# Mutating a nanobody against an MmcQ/YjbR family protein

The target is an MmcQ/YjbR family DNA-binding protein from Opitutae: MNVSRTSALRPKAVKPEHPLQWLAEPLLDEPTFVLKSWFGGRTLMLRGMHCLFLTTQGEPWQGVLACTFHEHQASLRAEIPALVQHPILRKWLYLPETSEFFERDAKHLVQLVKDRDPRLGIPPSPKKKRAAKKVRFGDKL

The starting nanobody, numbered sequentially along its chain: QVQLQESGGGLVQAGGSLRLSCAVSGITLSDYDMYWYRQAPGKQRELVAIISIKGLTAYADSAKGRFTISRDNTKNTVYLQMDNLKPEDTAVYYCNAYRPSIDYWGQGTQVTVSS

Predicted starting complex, target first:
Amino acid sequence: MNVSRTSALRPKAVKPEHPLQWLAEPLLDEPTFVLKSWFGGRTLMLRGMHCLFLTTQGEPWQGVLACTFHEHQASLRAEIPALVQHPILRKWLYLPETSEFFERDAKHLVQLVKDRDPRLGIPPSPKKKRAAKKVRFGDKL
Amino acid sequence: QVQLQESGGGLVQAGGSLRLSCAVSGITLSDYDMYWYRQAPGKQRELVAIISIKGLTAYADSAKGRFTISRDNTKNTVYLQMDNLKPEDTAVYYCNAYRPSIDYWGQGTQVTVSS
């Protein structure tokens, strides 16, 4: 029995490894971690939430996207100044692969995910929060 | 008052097509990024398609090649053309209008694909 006990027991021979997939290594031992195809790249999910998105499809899809609420963008950008608002998926922050310290900053984002930083990952169904929050996150349903 | 009203859902056999519409009032559509999401029972809501304010599009892997998002700013309406539908596409589909600090959602329209 594979003692690493990952969800990777299925054959992987037909799926090429994503060029940035090495960023997921610190998360592989997390019980709720899921890596799957998403929008031509890979989403790194923890506890059922999109936390990071890895993509190498050409700008502006060339690097790492951080899944966050708008209210967290300023504090995340203060901590990792290379983060910018994504020009198309403006809900999320973007770390372009061309940034000067891409690997350091991408690893910093992964560490925040591993540490369960509340600014990364959006709970999938917090509809009742609309009454306690501004309606900027689509909870007006 | 801002309203996003989805329509065009329904029951369709596998292999069929549906065109969803999201009619928007109370905002100017061209100022917003527009999204289609879907949620199957007991599953997380997932992003299906994006069209930016500049008209750039992106699709989930499950939708690429089968679904097409478009917008008609003169009718203040966003569309999702869904072709070659599969039972796995069964879900409530929601449109979403986003700009920084502002995020509006529709009530959803049911799509059911029978095998």
């Amino acid at each position: 029995m594979n003692v690493s006990r990952t969800s990777a027991l299925r054959p992987k021979a037909v799926k090429p490894e994503h060029p940035l997939q090495w960023l997921a290594e610190p998360l592989l031992d997390e019980p709720t971690f899921v890596l799957k195809s998403w929008f031509g790249g890979r989403t790194l999910m923890l506890r059922g939430m999109h936390c990071l998105f890895l993509t190498t499809q050409g700008e502006p899809w060339q690097g790492v996207l951080a899944c966050t609420f708008h209210e967290h963008q300023a504090s995340l950008r203060a901590e990792i100044p290379a983060l910018v608002q994504h020009p198309i998926l403006r809900k999320w922050l973007y770390l372009p692969e061309t940034s000067e310290f891409f690997e350091r900053d991408a690893k910093h984002l992964v560490q925040l995910v591993k540490d369960r930083d509340p600014r990364l990952g959006i709970p999938p169904s917090p509809k009742k929060k609309r009454a306690a929050k501004k309606v900027r996150f689509g909870d007006k349903l | 008052q801002v309203q996003l009203q989805e329509s065009g859902g329904g029951l369709v056999q596998a292999g069929g097509s549906l065109r969803l519409s999201c009619a928007v009032s109370g905002i100017t559509l061209s100022d917003y990024d527009m999204y289609w999401y879907r949620q199957a029972p007991g599953k997380q809501r997932e992003l299906v398609a994006i069209i930016s304010i500049k008209g750039l599009t992106a699709y989930a892997d499950s939708a690429k090649g089968r679904f097409t998002i478009s917008r008609d700013n003169t009718k203040n309406t966003v569309y999702l053309q869904m072709d070659n539908l599969k039972p796995e596409d069964t879900a409530v589909y929601y449109c979403n209008a986003y700009r920084p600090s502002i995020d509006y959602w529709g009530q959803g329209t049911q799509v059911t694909v029978s095998s």

Every structure and binding outcome here is a computed prediction, with no laboratory measurement behind it.

## CDR3 and CDR1

Q: What does Ile102Tyr + Asp103Val do to CDR3?

A: The pair is predicted to be very damaging, so the starting design remains the reference. Ile102 only grazes target Arg136, while Asp103 forms a salt bridge with target Lys91. The mutant has no reliable pose. Losing the charge is a plausible cause, but the bulkier tyrosine could also contribute.

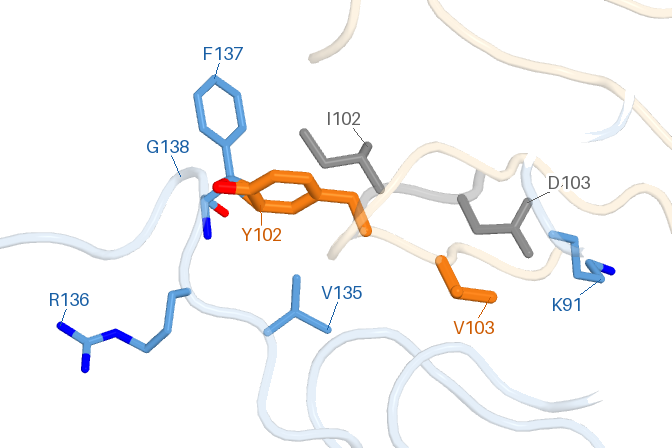
Ile102Tyr + Asp103Val near target Lys91 and Arg136, with old side chains gray, new ones orange and target residues blue. In every panel, a dashed line is a polar contact in that particular model; the text goes by what most predictions agree on, which may be fewer bonds.

Q: How does Asp33Ala fare in CDR1?

A: It is predicted to be severely damaging. Asp33 makes a salt bridge with target Arg90, which alanine's methyl group cannot replace. No dependable pose remains, suggesting that this charge pair anchors the nanobody.

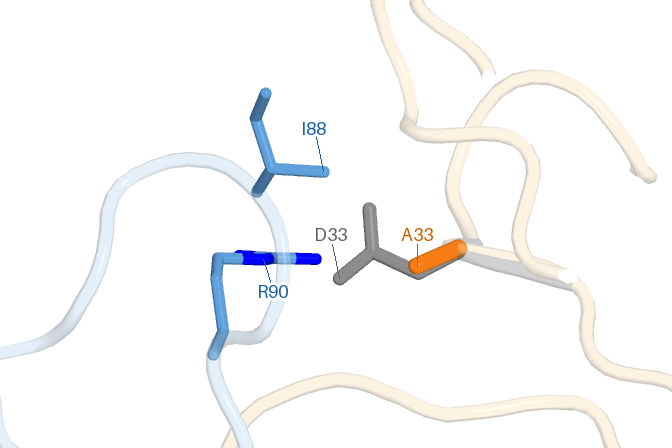
Asp33Ala, laid onto the reference pose, beside target Ile88 and Arg90.

Q: And Asp33Glu?

A: This too is predicted to be very damaging. Glutamate keeps the negative charge but adds a methylene, and the complex becomes uncertain. The bridge to target Arg90 probably depends on aspartate's shorter reach as well as its charge.

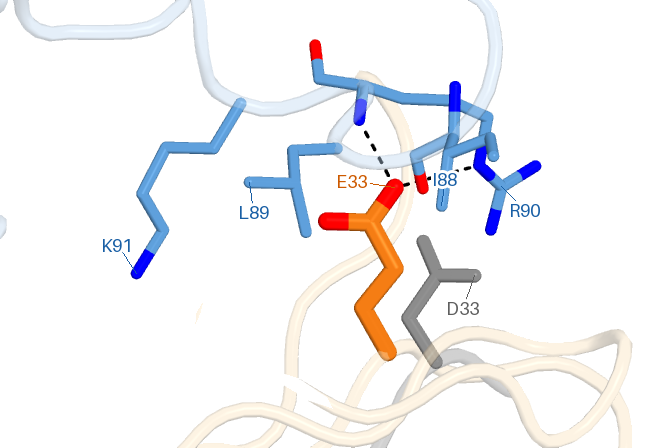
Asp33Glu with target Ile88, Leu89, Arg90 and Lys91.

Q: Back in CDR3, what comes of Ser101Asp + Tyr104Asn?

A: The combination is predicted to be highly damaging. In the reference, Ser101 hydrogen-bonds to target His70, and Tyr104 has no lasting target contact. The mutant cannot be placed with confidence. Either a disturbed hydrogen bond or a change in loop shape could be responsible.

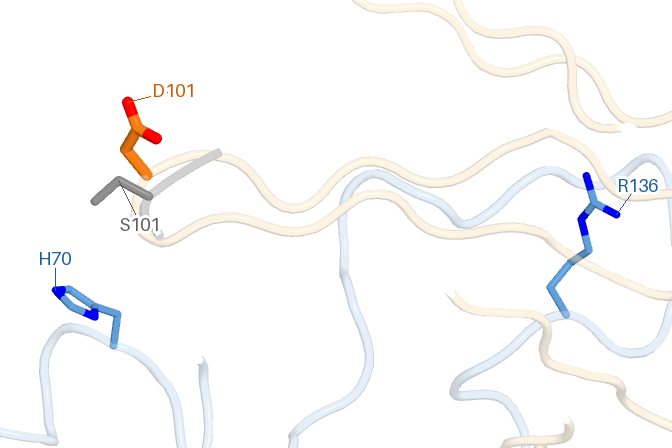
Ser101Asp near target His70 and Arg136.

## CDR2 and its neighbors

Q: What happens with Ser52Gly?

A: The change is predicted to be very damaging. Ser52 rests against target Ile88, and without its side chain no convincing pose emerges. Besides giving up that contact, glycine may make CDR2 too flexible.

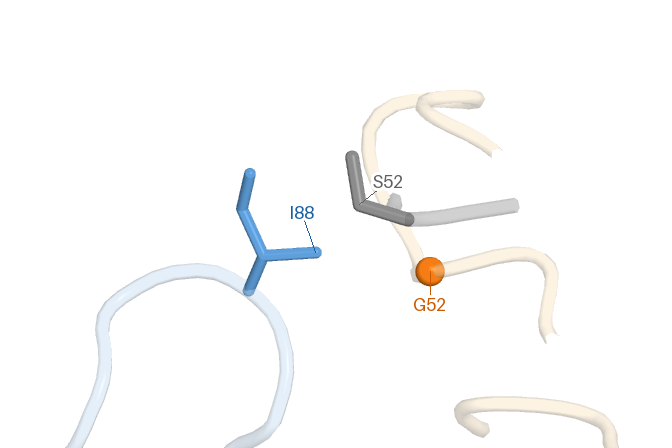
Ser52Gly next to target Ile88.

Q: What about Lys54Asn + Pro100Lys, in CDR2 and CDR3?

A: This mutant is predicted to be strongly advantageous and becomes the reference. Lys54 had no consistent contact, whereas Asn54 brushes target Pro87. Pro100 lightly touched target His70, Gln85 and Arg90, and Lys100 grazes only His70.

The pose also moves. Binder Ile53 now packs against target Arg90 and binder Trp105 against target Val135, while binder Gln44 leaves target Pro124 and Ser101 loses its hydrogen bond. Removing a positive charge from CDR2 or freeing the CDR3 backbone from proline might allow this fit, but neither mutation can be credited alone.

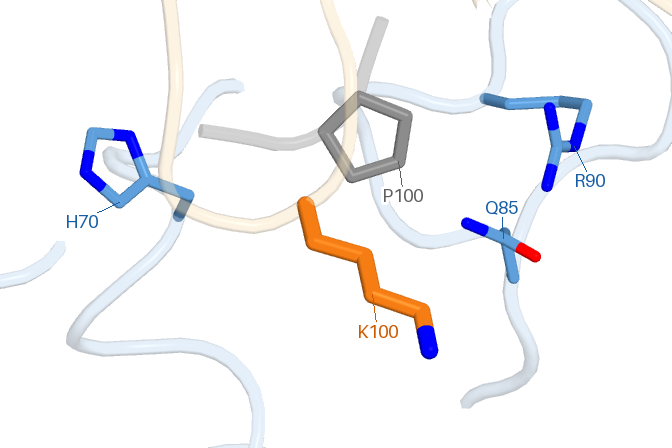
Pro100Lys with target His70, Gln85 and Arg90.

Q: Where does Ile50Val take the new reference?

A: It is predicted to be damaging. Ile50 in CDR2 spans target Phe39 and Leu89, but valine, one carbon smaller, reaches only Leu89. Binder Tyr35 also loses Leu89, and Trp105 loses target Val135. This hydrophobic patch seems to need isoleucine's full length.

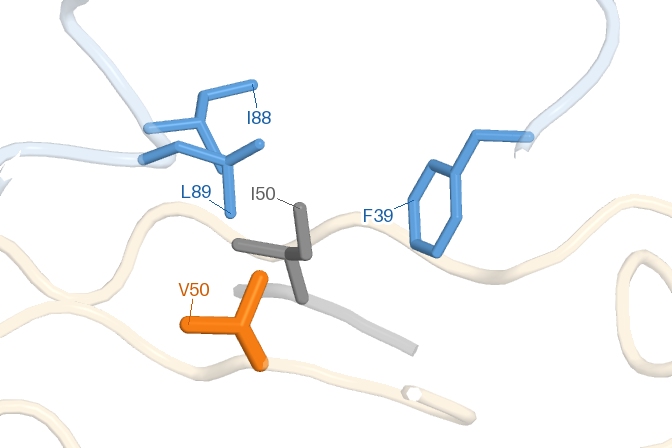
Ile50Val among target Phe39, Ile88 and Leu89.

Q: What is the effect of Ala58Tyr + Lys100Pro?

A: Together they are predicted to be severely damaging. Ala58 in CDR2 sits against target Phe39 and Trp61, where a tyrosine ring may not fit. Restoring proline replaces the lysine that skims target His70 and may undo part of the earlier gain. With no trustworthy pose, the two effects cannot be separated.

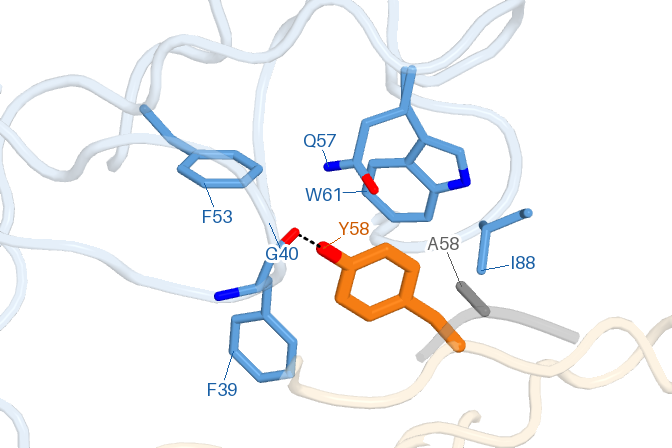
Ala58Tyr near target Phe39, Gly40, Trp61 and Ile88.

## Around the target's Arg90 and Lys91

Q: How does Asp103Glu compare?

A: It is predicted to be tolerated, with essentially no change, and is not carried forward. In the current reference, Asp103 only skims target Lys91, Arg136 and Phe137. The longer glutamate makes a salt bridge with Lys91, but the pose shifts and binder Trp105 comes away from target Val135. The gain and loss may cancel.

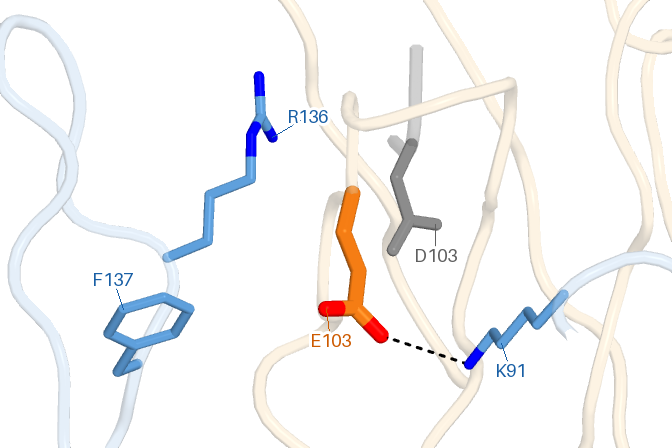
Asp103Glu with target Lys91, Arg136 and Phe137.

Q: What follows from Asn54Thr + Tyr98Phe?

A: The pair is predicted to be very damaging. Asn54 makes slight contact with target Pro87, and Tyr98 in CDR3 lies against target Lys91. Phenylalanine keeps the ring but drops its polar group, while threonine adds branching near the CDR2 backbone. Either might account for the absence of a clear pose.

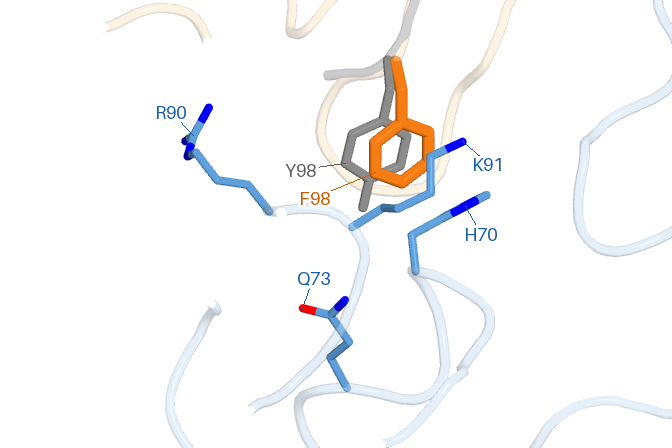
Tyr98Phe, laid onto the reference pose, near target His70, Arg90 and Lys91.

Q: How does the nanobody respond to Tyr35Asp + Ala58Leu?

A: The mutations are predicted to be highly damaging, and leave the binding position uncertain. Tyr35 in CDR1 packs against target Leu89 and Lys91, a surface that aspartate is too small and polar to cover. Leucine may meanwhile crowd target Phe39 and Trp61. Both larger residues tried at position 58 fare badly, though each comes with a second mutation.

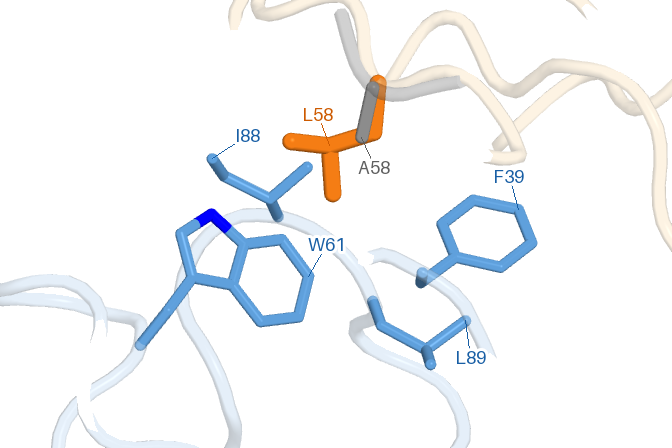
Ala58Leu, laid onto the reference pose, beside target Phe39 and Trp61.

Q: What does Tyr98Arg + Ser101Leu bring?

A: This CDR3 mutant is predicted to be very damaging. Arginine puts a positive charge where a ring lay on target Lys91, which could cause repulsion. Leucine adds bulk where serine just reached target His70. No credible pose is available to show which matters more.

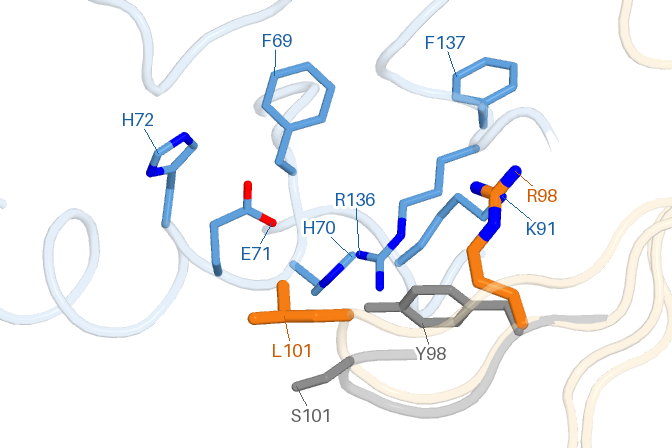
Tyr98Arg + Ser101Leu, laid onto the reference pose, near target His70 and Lys91.

Q: And Asp33Tyr + Asn54Asp?

A: These are predicted to be severely damaging, with no settled pose. Asp33 both packs against target Arg90 and pairs with its charge, and tyrosine cannot supply the salt bridge. The earlier single mutants make position 33 the likelier cause, although the new charge at position 54, near target Pro87, may play a part.

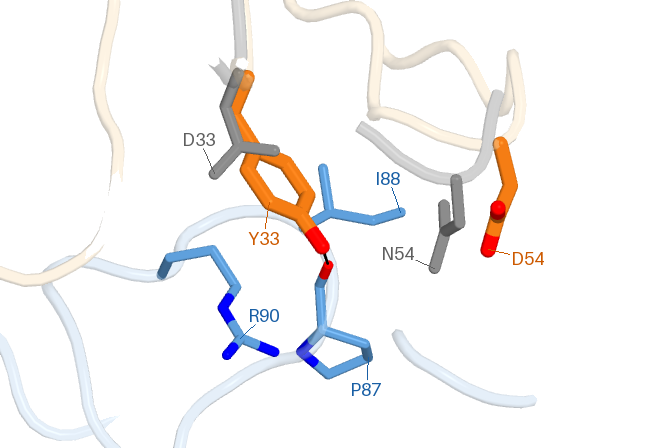
Asp33Tyr + Asn54Asp with target Pro87, Ile88 and Arg90.

## Aromatic positions in CDR3 and CDR1

Q: What does Tyr104Gly do?

A: It is predicted to be very damaging. Tyr104 has no persistent target contact, so the contacts do not explain why the pose becomes unreliable. The ring may support CDR3 from within, or glycine may loosen the loop.

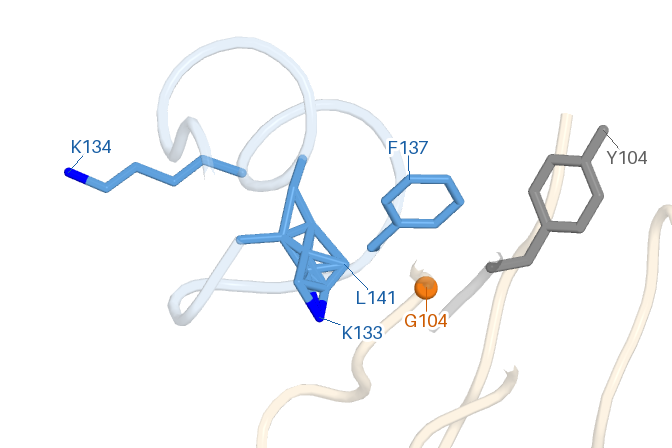
Tyr104Gly near target Lys133, Lys134, Phe137 and Leu141.

Q: How does Tyr98Trp turn out?

A: Tryptophan is predicted to be advantageous, and this mutant becomes the reference. Tyr98 packed only on target Lys91, whereas Trp98 also reaches His70 and Arg90. A broad indole suits a histidine ring and long basic side chains, which probably explains the gain. As the pose adjusts, binder Gln44 regains target Pro124 and binder Ser52 parts from target Ile88.

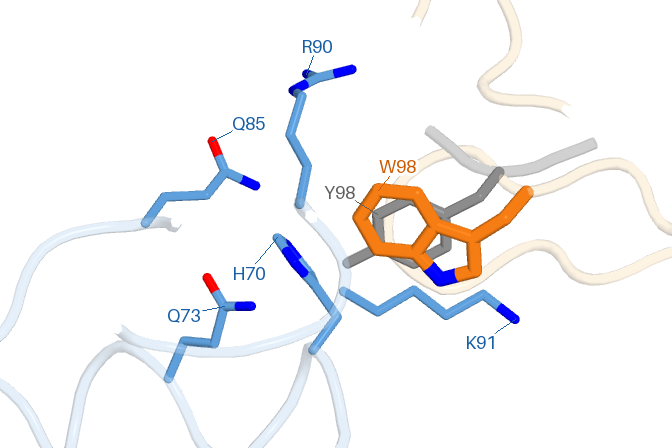
Tyr98Trp among target His70, Arg90 and Lys91.

Q: What about Tyr35Asp by itself?

A: It is predicted to be highly damaging even without Ala58Leu. The ring that covered target Leu89 and Lys91 is gone, and no confident placement is found. Aspartate could in principle pair with lysine, but packing appears to matter more here.

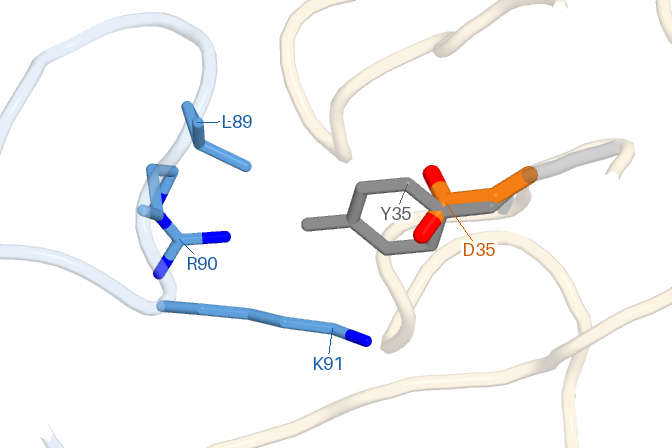
Tyr35Asp, laid onto the reference pose, with target Leu89, Arg90 and Lys91.

## The whole interface

The best design carries Lys54Asn + Tyr98Trp + Pro100Lys. It has a confidently modelled interface and is predicted to bind far better than the start.

Its sequence is: QVQLQESGGGLVQAGGSLRLSCAVSGITLSDYDMYWYRQAPGKQRELVAIISINGLTAYADSAKGRFTISRDNTKNTVYLQMDNLKPEDTAVYYCNAWRKSIDYWGQGTQVTVSS

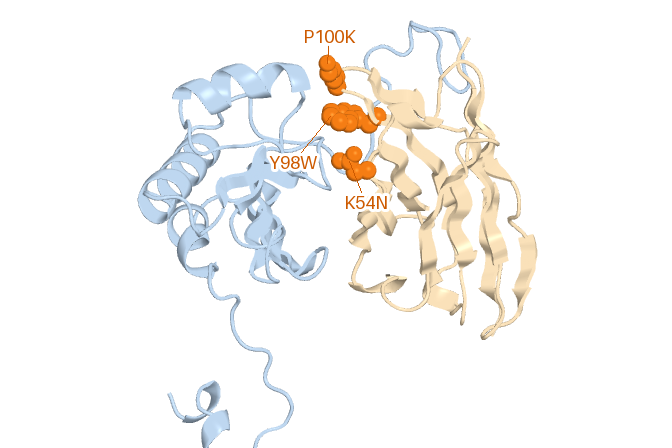
The final complex, with the target pale blue, the nanobody pale orange and the side chains that differ from the start as orange spheres.

The predictions favor a binder built around the target's loop from Ile88 to Lys91. Target Arg90 wants a short acid, binder Asp33, with Ile53 packed alongside. Target Lys91 takes aromatic packing from binder Tyr35 and Trp98, and hydrogen bonds from Tyr37 and Asn96. Trp98 and Lys100 also cover target His70.

The hydrophobic side favors a close fit: binder Ile50 across target Phe39 and Leu89, Leu56 on Ile88, and probably a small residue such as Ala58 against Trp61. In the framework, binder Leu47, Ala60 and Asp61 meet target Trp38 to Gly40, while Gln44, Arg45 and Trp105 meet target Pro124 to Pro126, though none was mutated.

Asn54 and Lys100 are best kept together, since their benefit appears only as a pair. The predictions argue against removing or lengthening the acid at binder position 33, shortening Ile50, trading Tyr35 for an acid, or placing glycine at 52 or 104.